Substitutions in a minibinder against the hydrolase NudE

The target was the ADP compounds hydrolase NudE from Stenotrophomonas.

Target sequence: MSRLNTILRLPVIHRADATELGPYCLEQVHLEFANGERRLYERLHTRSPGSVIIAAMPDPHTVLLIREYAVGTHRYELGLPKGRMDPGESILEAANRELKEEVGMGAKVMRYLRPLTLAPTYMSNAIHLVLAEDLYPERLPGDEPEELEVVPWQLDRLHELALREDCSEACSIASLFIVREVMRERGG

Starting minibinder sequence: NQRRKDEVLPALGVKAVLLRQEQGGNVDPAKANALLAYARRQLEANGFSEEEVEKYVAALREFLFRQ

Folding the sequences together gives this model.
């Protein structure tokens, strides 16, 4: 079955020409696929740790959303709290800091679930999904122009949330459904 | 603010990547120069220093015109 082994092999990177753009690199990647096809692909690459997205649960059935103005849609959007990791932070440290800044809560228990991507065809950036439990009040000052509204939502009603016009960010929606399945496996 | 500044650079980087992909790596100079002018305005409008603006515009130019 030599064809199966060929199908599993990644294209070979012969050369990657990079131009630095702050913490990012604009890259031209010279590729040769297993069938001999050669392509020049371009991407925005980063070695920075990325961002976190947090599903904070005050109880096993409830997740905390935020309502924040999004200029791209010109709406107040319902979604999960998220933000960029600071230099030197672990994923869990960044998640707890962002939760304190945006929701006014810390968490005593945090679990990293998995990375997600938004546009892997041309960006290497990742957003790291963290489940946060055993919440306690603690607020850090945030950078947002307005105080963010915190909106508790039942995991069993995610279908209703996902159909709302003001809940449109794919990463928040995917994260919520991943968390619901994680919690269902615990229950049963 | 710092959150807005953090979003400008990757957005400009994405625009440059997409322009080169659209044109097969041989970018029309008029389109490249239009993007560079736009990048300068965005960096200035979002509080980047003159030194930063010149550095990042130069990086975008190098990428857009690279053979």
């Amino acid at each position: 079955m030599s064809r199966l082994n060929t199908i599993l092999r990644l294209p070979v990177i012969h050369r990657a020409d990079a131009t630095e753009l702050g913490p990012y690199c604009l890259e031209q990647v010279h590729l040769e696929f297993a069938n001999g096809e050669r392509r020049l692909y371009e991407r925005l690459h980063t070695r920075s740790p990325g961002s976190v997205i947090i599903a904070a649960m005050p109880d096993p059935h409830t997740v905390l959303l935020i309502r924040e103005y999004a200029v791209g849609t010109h709406r107040y959007e319902l979604g999960l709290p998220k933000g960029r990791m600071d230099p030197g932070e672990s994923i869990l440290e960044a998640a707890n800091r962002e939760l304190k800044e945006e929701v006014g809560m810390g968490a005593k228990v945090m679990r990293y679930l998995r990375p997600l991507t938004l546009a892997p065809t041309y960006m290497s950036n990742a957003i790291h999904l963290v489940l946060a439990e055993d919440l306690y009040p603690e607020r850090l000052p945030g950078d947002e122009p307005e105080e963010l509204e915190v909106v508790p939502w039942q995991l069993d009603r995610l279908h209703e949330l996902a159909l709302r016009e003001d809940c449109s960010e794919a990463c928040s929606i995917a994260s919520l459904f991943i968390v619901r399945e994680v919690m269902r496996e615990r229950g049963g | 603010n710092q959150r807005r500044k953090d979003e400008v650079l990757p957005a400009l980087g994405v625009k440059a990547v997409l322009l080169r992909q659209e044109q097969g790596g041989n970018v029309d100079p008029a389109k490249a120069n239009a993007l560079l002018a736009y990048a300068r305005r965005q960096l200035e409008a979002n509080g980047f220093s003159e030194e930063e603006v010149e550095k990042y515009v130069a990086a975008l130019r190098e990428f857009l015109f690279r053979q």

Every structure described here, and every gain, loss or lack of change, was estimated by computation rather than measured.

The first design combined p.Ala59Ser and p.Glu62Arg in the binder's third helix and was predicted to be neutral. Ala59 had only grazed the target, whereas serine formed a hydrogen bond to the backbone of target Glu20. Glu62 had rested against target Thr19, which arginine hardly reached. The gain and loss may have offset each other, and the starting sequence remained the best design so far.

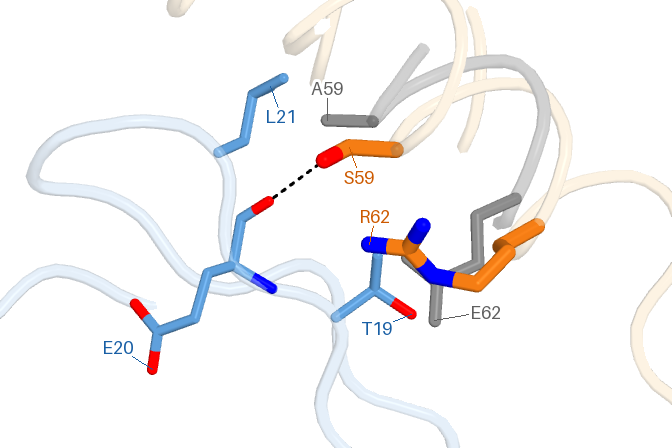
Binder substitutions p.Ala59Ser and p.Glu62Arg, with old side chains in gray, new ones in orange, and target Thr19, Glu20 and Leu21 in blue. Only one of the repeated predictions is pictured each time, with dashes for its possible hydrogen bonds; the text goes by what most predictions agree on, which may be fewer bonds.

In the first helix, p.Arg20Met was also predicted to be neutral and was not kept. Methionine lay against target Glu42 as arginine had, but could not preserve the salt bridge. That charge pairing apparently added little beyond the contact a long side chain could provide.

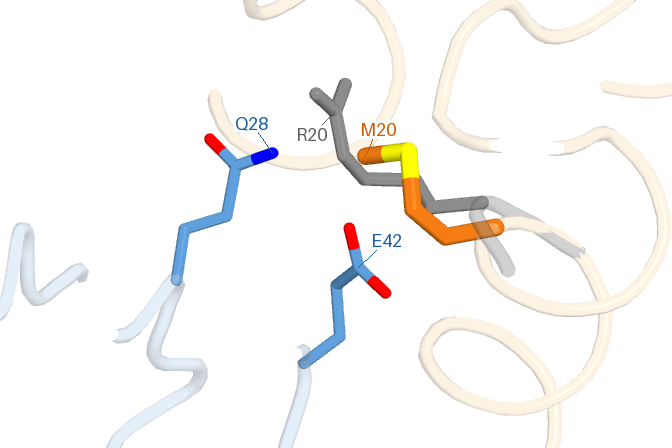
Binder p.Arg20Met beside target Gln28 and Glu42.

Together, p.Leu9Lys and p.Leu18Pro were predicted to destabilize the complex severely. These first-helix leucines had contacted target Leu21 and Tyr122, respectively, and without them the binder could not be placed reliably. Lysine brought charge to a hydrophobic contact and proline tends to disrupt helices, so either could have been responsible. Both leucines stayed.

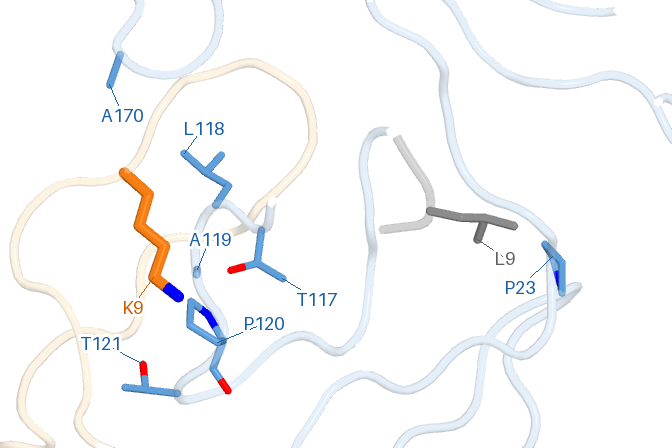
Binder p.Leu9Lys, superimposed on the earlier design's pose, with target residues including Pro23, Pro120 and Thr121.

The predicted effect of p.Phe63Tyr, in the third helix, was positive. The ring still sat against target Leu26 and Glu42, and the added hydroxyl formed a hydrogen bond to Glu42. Tyrosine probably suited this mixed surface by offering the acid a polar partner while keeping the hydrophobic contact. This became the best design so far.

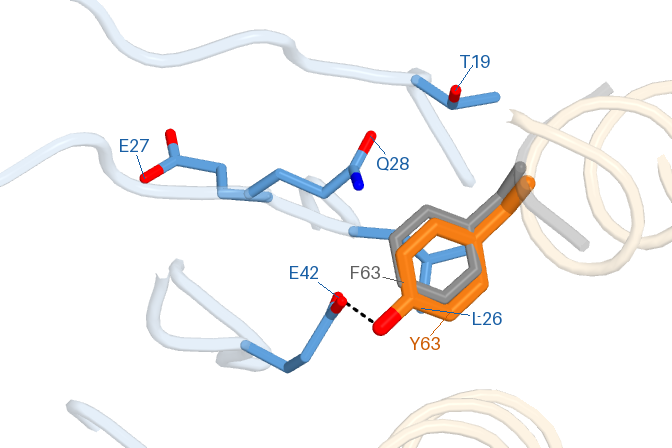
Binder p.Phe63Tyr among target Thr19, Leu26, Gln28 and Glu42.

On that background, p.Tyr56Gln was predicted to be strongly deleterious and was dropped. This third-helix tyrosine had covered target Leu21 and Gly22. Glutamine still touched Leu21 and hydrogen-bonded to the Gly22 backbone, but packing was lost between binder Asp6 and target Arg84, and between binder Tyr63 and target Glu42. A new hydrogen bond seemed a poor exchange for a broad ring that may have helped seat the binder.

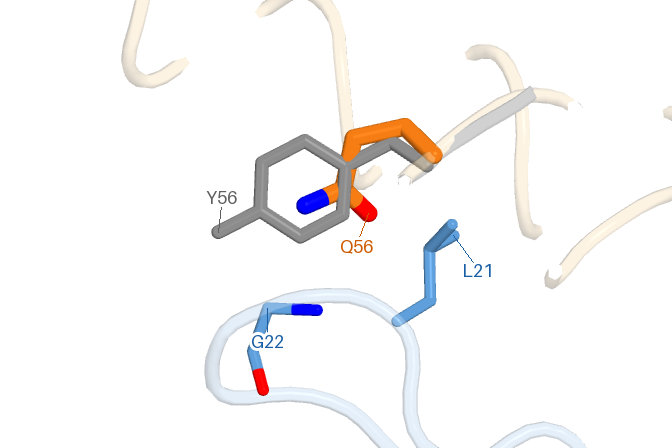
Binder p.Tyr56Gln next to target Leu21 and Gly22.

The design pairing p.Asp6Gly with p.Arg66Leu had essentially no predicted effect. In the first helix, glycine replaced packing against target Arg84 with a hydrogen bond from its own backbone. In the terminal loop, leucine stayed against target Gln28 but gave up the arginine's hydrogen bonds to target Thr19, Gln28 and the Asp17 backbone. Elsewhere, binder Tyr63 gained contact with target Thr19, while binder Arg3 lost its salt bridge to target Glu144 and binder Gln21 its packing against target Glu42. The polar network around Arg66 appeared dispensable, at least in this combination. Neither substitution was retained.

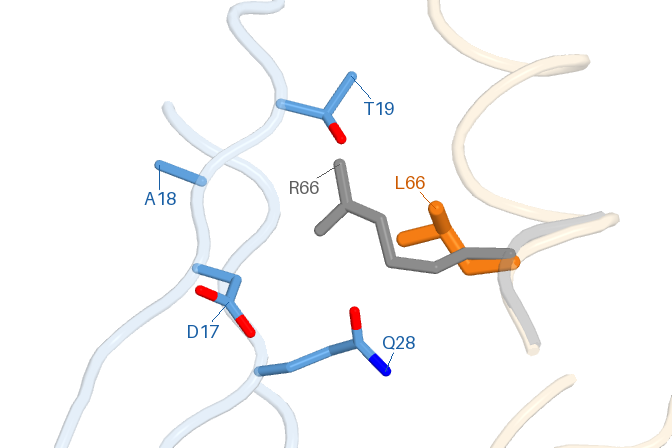
Binder p.Arg66Leu with target Asp17, Ala18, Thr19 and Gln28.

At the binder's amino terminus, p.Asn1Lys was predicted to be neutral. Lysine settled against target Asp143, which asparagine had only brushed, but formed no salt bridge. A contact from a potentially mobile chain end may have been worth little, and Asn1 stayed.

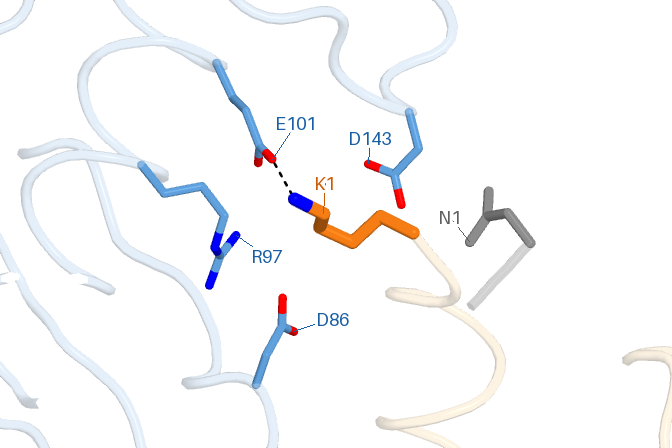
Binder p.Asn1Lys near target Asp86, Glu101 and Asp143, with the old binder superimposed on the new pose.

Combining p.Val17Trp and p.Gln21Ser in the first helix had a strongly negative predicted effect. Val17 had fitted against target Glu42, Arg43 and Leu44. Tryptophan exchanged Leu44 for target Tyr122 and hydrogen-bonded to the Glu42 backbone. The short Ser21 made no lasting contact, forfeiting the glutamine's hydrogen bond to that backbone. Binder Val14 and Leu18 also came away from target Met123 and Tyr122, respectively, although binder Tyr63 gained contact with target Thr19. The pair was discarded.

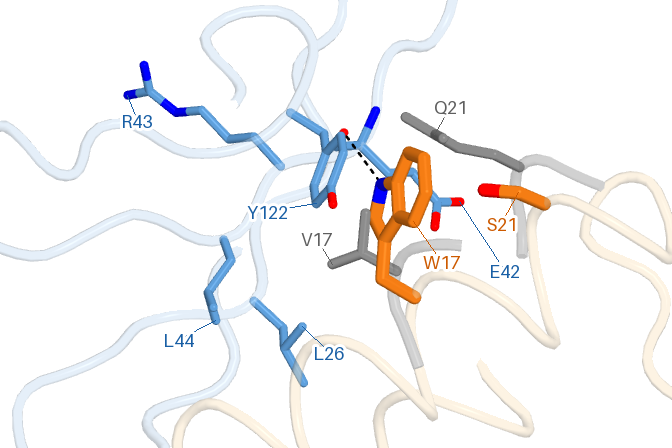
Binder p.Val17Trp and p.Gln21Ser facing target Glu42, Arg43, Leu44 and Tyr122.

Alone, p.Val17Trp was predicted to destabilize the complex, though less than the pair had. Tryptophan made the same contacts, and binder Val14 and Leu18 lost the same partners, suggesting that the bulky ring crowded its neighbors off the target. Binder Gln21 now bonded to the side chain of target Glu42 instead of its backbone. The milder loss implied that glutamine was useful, at least beside tryptophan. Val17 was retained.

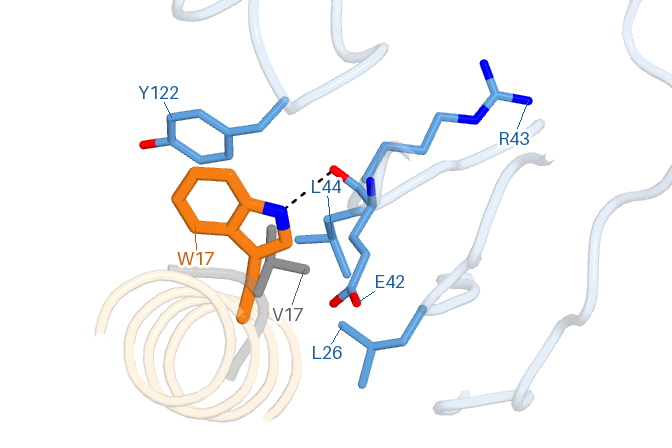
Binder p.Val17Trp with target Leu26, Glu42, Arg43, Leu44 and Tyr122.

The substitution p.Pro10Glu was predicted to stabilize the complex. Glutamate preserved the proline's contact with target Tyr24 and added a salt bridge to target Arg84 and a hydrogen bond to target Asn125. Its carboxylate appeared well matched to these polar groups, and removing a proline may also have favored the first helix. The design carrying Glu10 and Tyr63 became the best design so far.

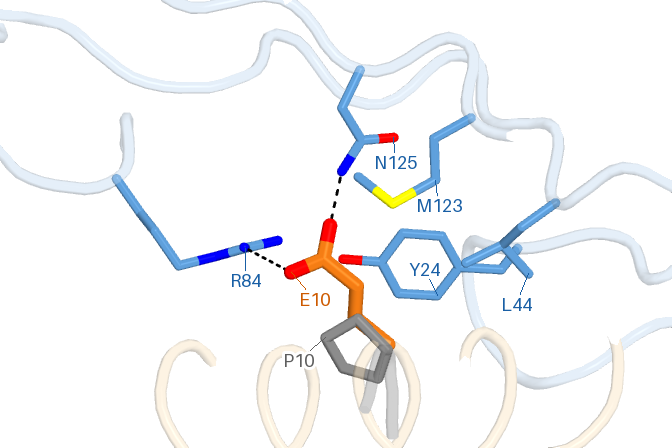
Binder p.Pro10Glu among target Tyr24, Arg84 and Asn125.

No appreciable change was predicted for p.Leu60Met, which was not carried forward. Leucine in the third helix had leaned on target Leu21, while methionine scarcely met it. The closeness of this particular contact seemed to matter little.

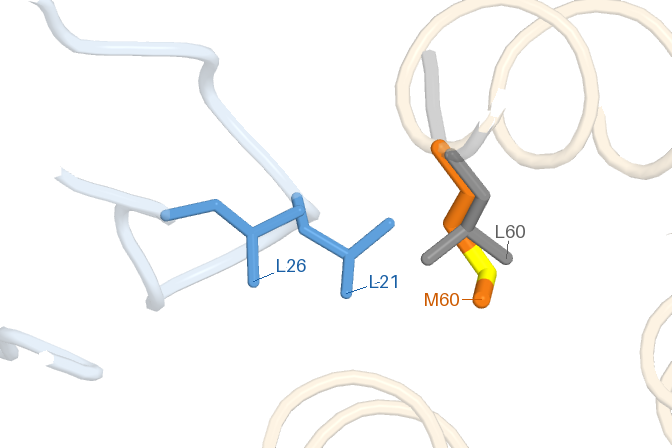
Binder p.Leu60Met near target Leu21 and Leu26.

The next design, p.Glu10Ile, was predicted to be deleterious. Isoleucine kept the contact with target Tyr24 and reached target Leu44 and Met123, but lost the salt bridge to Arg84 and the hydrogen bond to Asn125. Broader hydrophobic contact apparently could not replace those polar interactions, so binder Glu10 stayed.

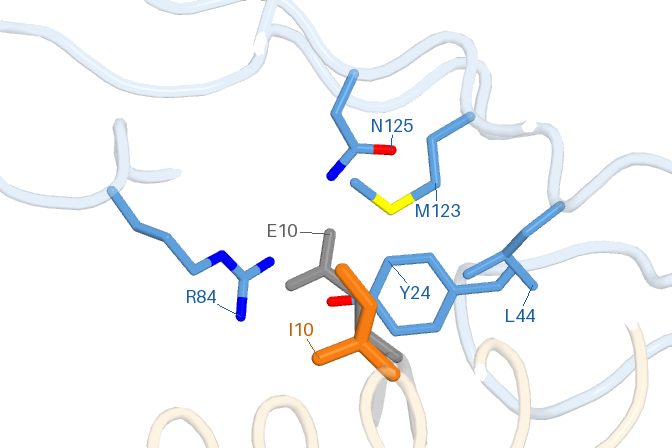
Binder p.Glu10Ile with target Tyr24, Leu44, Arg84, Met123 and Asn125.

For p.Asp6Ile with p.Val14Ala, both in the first helix, the predicted effect was positive. In the best design so far, Asp6 had lain against target Pro23; isoleucine instead met target Tyr24 and Arg84. Alanine largely withdrew from target Tyr122 and Met123, where valine had rested. Meanwhile, binder Glu10 gained a hydrogen bond to target Tyr24 and contact with Met123, and binder Val17 reached target Tyr122. Isoleucine may have supplied a better nonpolar surface, or alanine may have let its neighbors settle closer, but neither was tested alone. Both were carried forward.

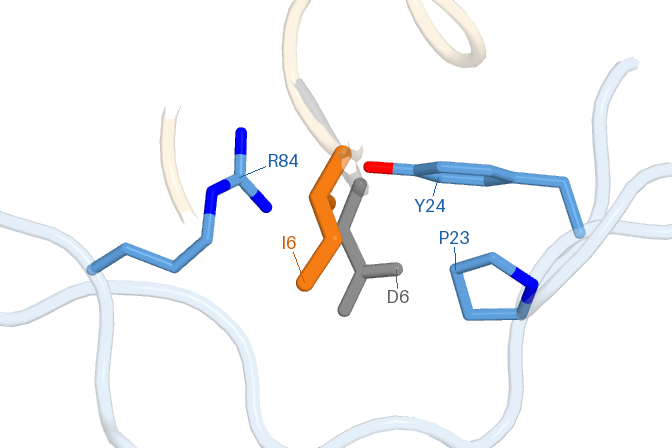
Binder p.Asp6Ile beside target Pro23, Tyr24 and Arg84.

Adding p.Leu9Tyr and p.Val17Ile was predicted to destabilize the complex. Tyrosine extended the leucine's contact with target Leu21 across Gly22, Pro23 and Tyr24, while isoleucine traded target Leu44 for Leu26. Packing was lost between binder Gln21 and target Glu42, and between binder Arg66 and target Asp17. The larger side chains may have shifted the binder at the expense of other contacts, though their effects could not be separated. Neither was kept.

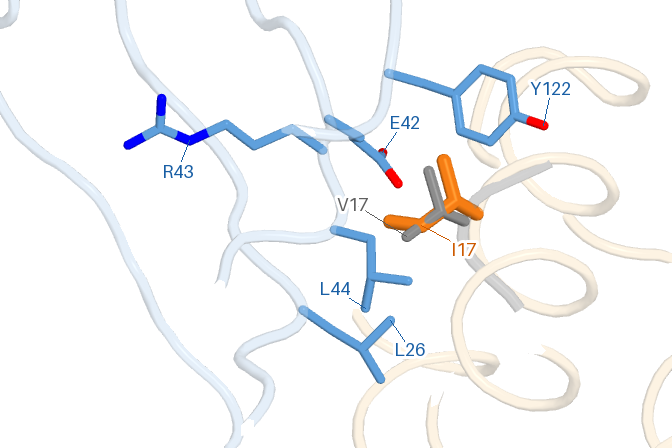
Binder p.Val17Ile facing target Leu26, Glu42, Arg43, Leu44 and Tyr122.

With p.Tyr63Glu, the predicted effect was strongly negative. Glutamate still touched target Leu26 and formed hydrogen bonds to target Thr19 and Gln28, but placed a negative charge near target Glu42, the tyrosine's former hydrogen-bond partner. Binder Arg66 also lost its bond to the backbone of target Asp17. Repulsion and removal of the ring probably outweighed the new bonds, and the design was set aside.

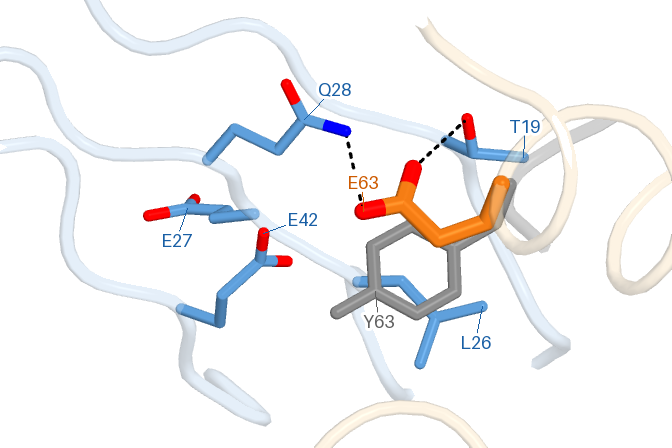
Binder p.Tyr63Glu among target Thr19, Leu26, Gln28 and Glu42.

The charge reversals p.Glu10Arg and p.Arg66Glu were together predicted to be deleterious and were not adopted. Of the glutamate's interactions, Arg10 kept only the packing against target Tyr24, and its charge no longer complemented target Arg84. Glu66 lost the arginine's hydrogen bonds and merely skimmed target Gln28. Binder Leu9 gained contact with target Tyr24. Earlier designs made position 10 the likelier source of the loss, but this one did not isolate it.

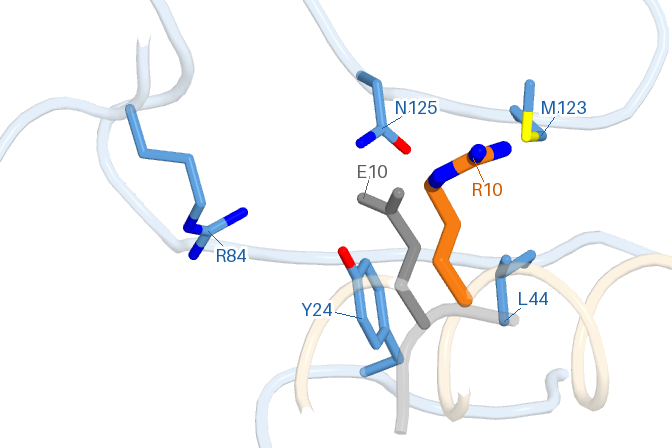
Binder p.Glu10Arg with target Tyr24, Arg84, Met123 and Asn125.

A design with p.Leu9Ile and p.Gly13Glu was predicted to destabilize the complex greatly and was discarded. No reliable bound arrangement emerged, leaving no new contacts to explain the result. Binder Leu9 had rested on target Leu21, and Gly13 had faced target Leu21, Leu26 and Leu44 with minimal contact. A charged side chain may have fitted poorly between the first helix and these leucines, although Ile9 could also have contributed.

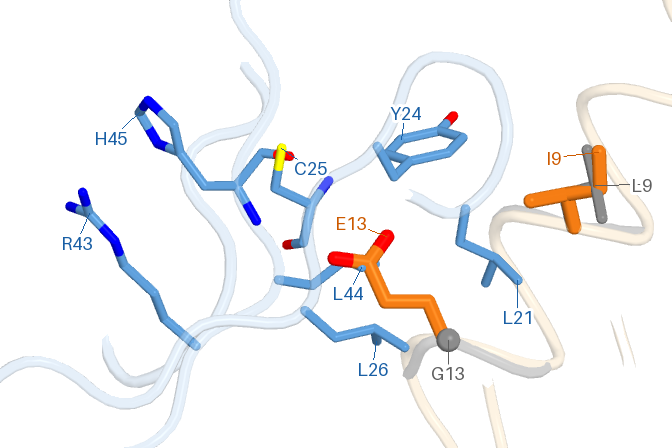
Binder p.Gly13Glu and p.Leu9Ile, superimposed on the earlier design's pose, with target Leu21, Tyr24, Leu26 and Leu44.

The substitution p.Tyr63Thr had a negative predicted effect, and tyrosine was retained. Threonine maintained contact with target Leu26 but lost the hydrogen bond to target Glu42, presumably because its hydroxyl could not reach. The penalty was smaller than with glutamate, consistent with an added cost for negative charge here.

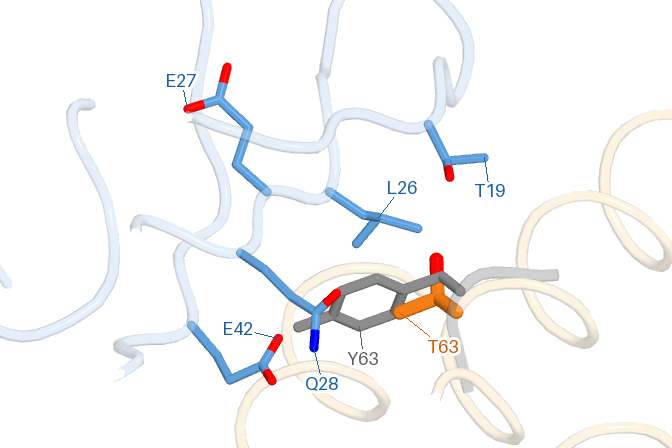
Binder p.Tyr63Thr beside target Thr19, Leu26, Gln28 and Glu42.

The best design overall carried p.Asp6Ile, p.Pro10Glu, p.Val14Ala and p.Phe63Tyr. Together they were predicted to be strongly beneficial relative to the start, and the interface was modelled with confidence.

Final sequence: NQRRKIEVLEALGAKAVLLRQEQGGNVDPAKANALLAYARRQLEANGFSEEEVEKYVAALREYLFRQ

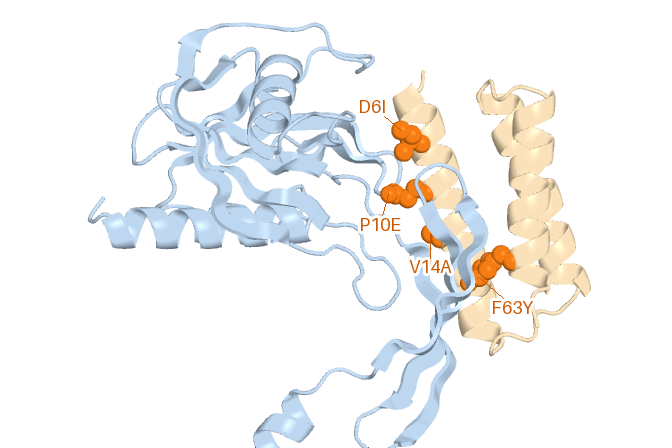
The final complex, with the target in pale blue, the binder in pale orange and side chains that differ from the start as orange spheres.

The predictions favored an interface carried by the binder's first and third helices. In the first, they favored glutamate at position 10 to engage target Tyr24, Arg84 and Asn125, and a compact valine at 17 against target Glu42 through Leu44 and Tyr122, with binder Gln21 reaching the Glu42 backbone. Hydrophobic Ile6 and small Ala14 were favored as a pair. Binder Leu9, Gly13 and Leu18 appeared worth preserving, though they were changed only in combinations. In the third helix, the predictions favored tyrosine at 56, over target Leu21 and Gly22, and at 63, spanning target Leu26 and Glu42.

Binder positions 1, 20 and 60 tolerated the substitutions tried, as did 59, 62 and 66 within neutral pairs. The predictions disfavored tryptophan at 17, loss of the acid at 10, and removal of the ring at 56 or 63, especially for an acid beside target Glu42. Less certainly, they argued against charges facing the target's leucine patch and proline at binder position 18. New contacts tended to help when they preserved the fit of the residues around them.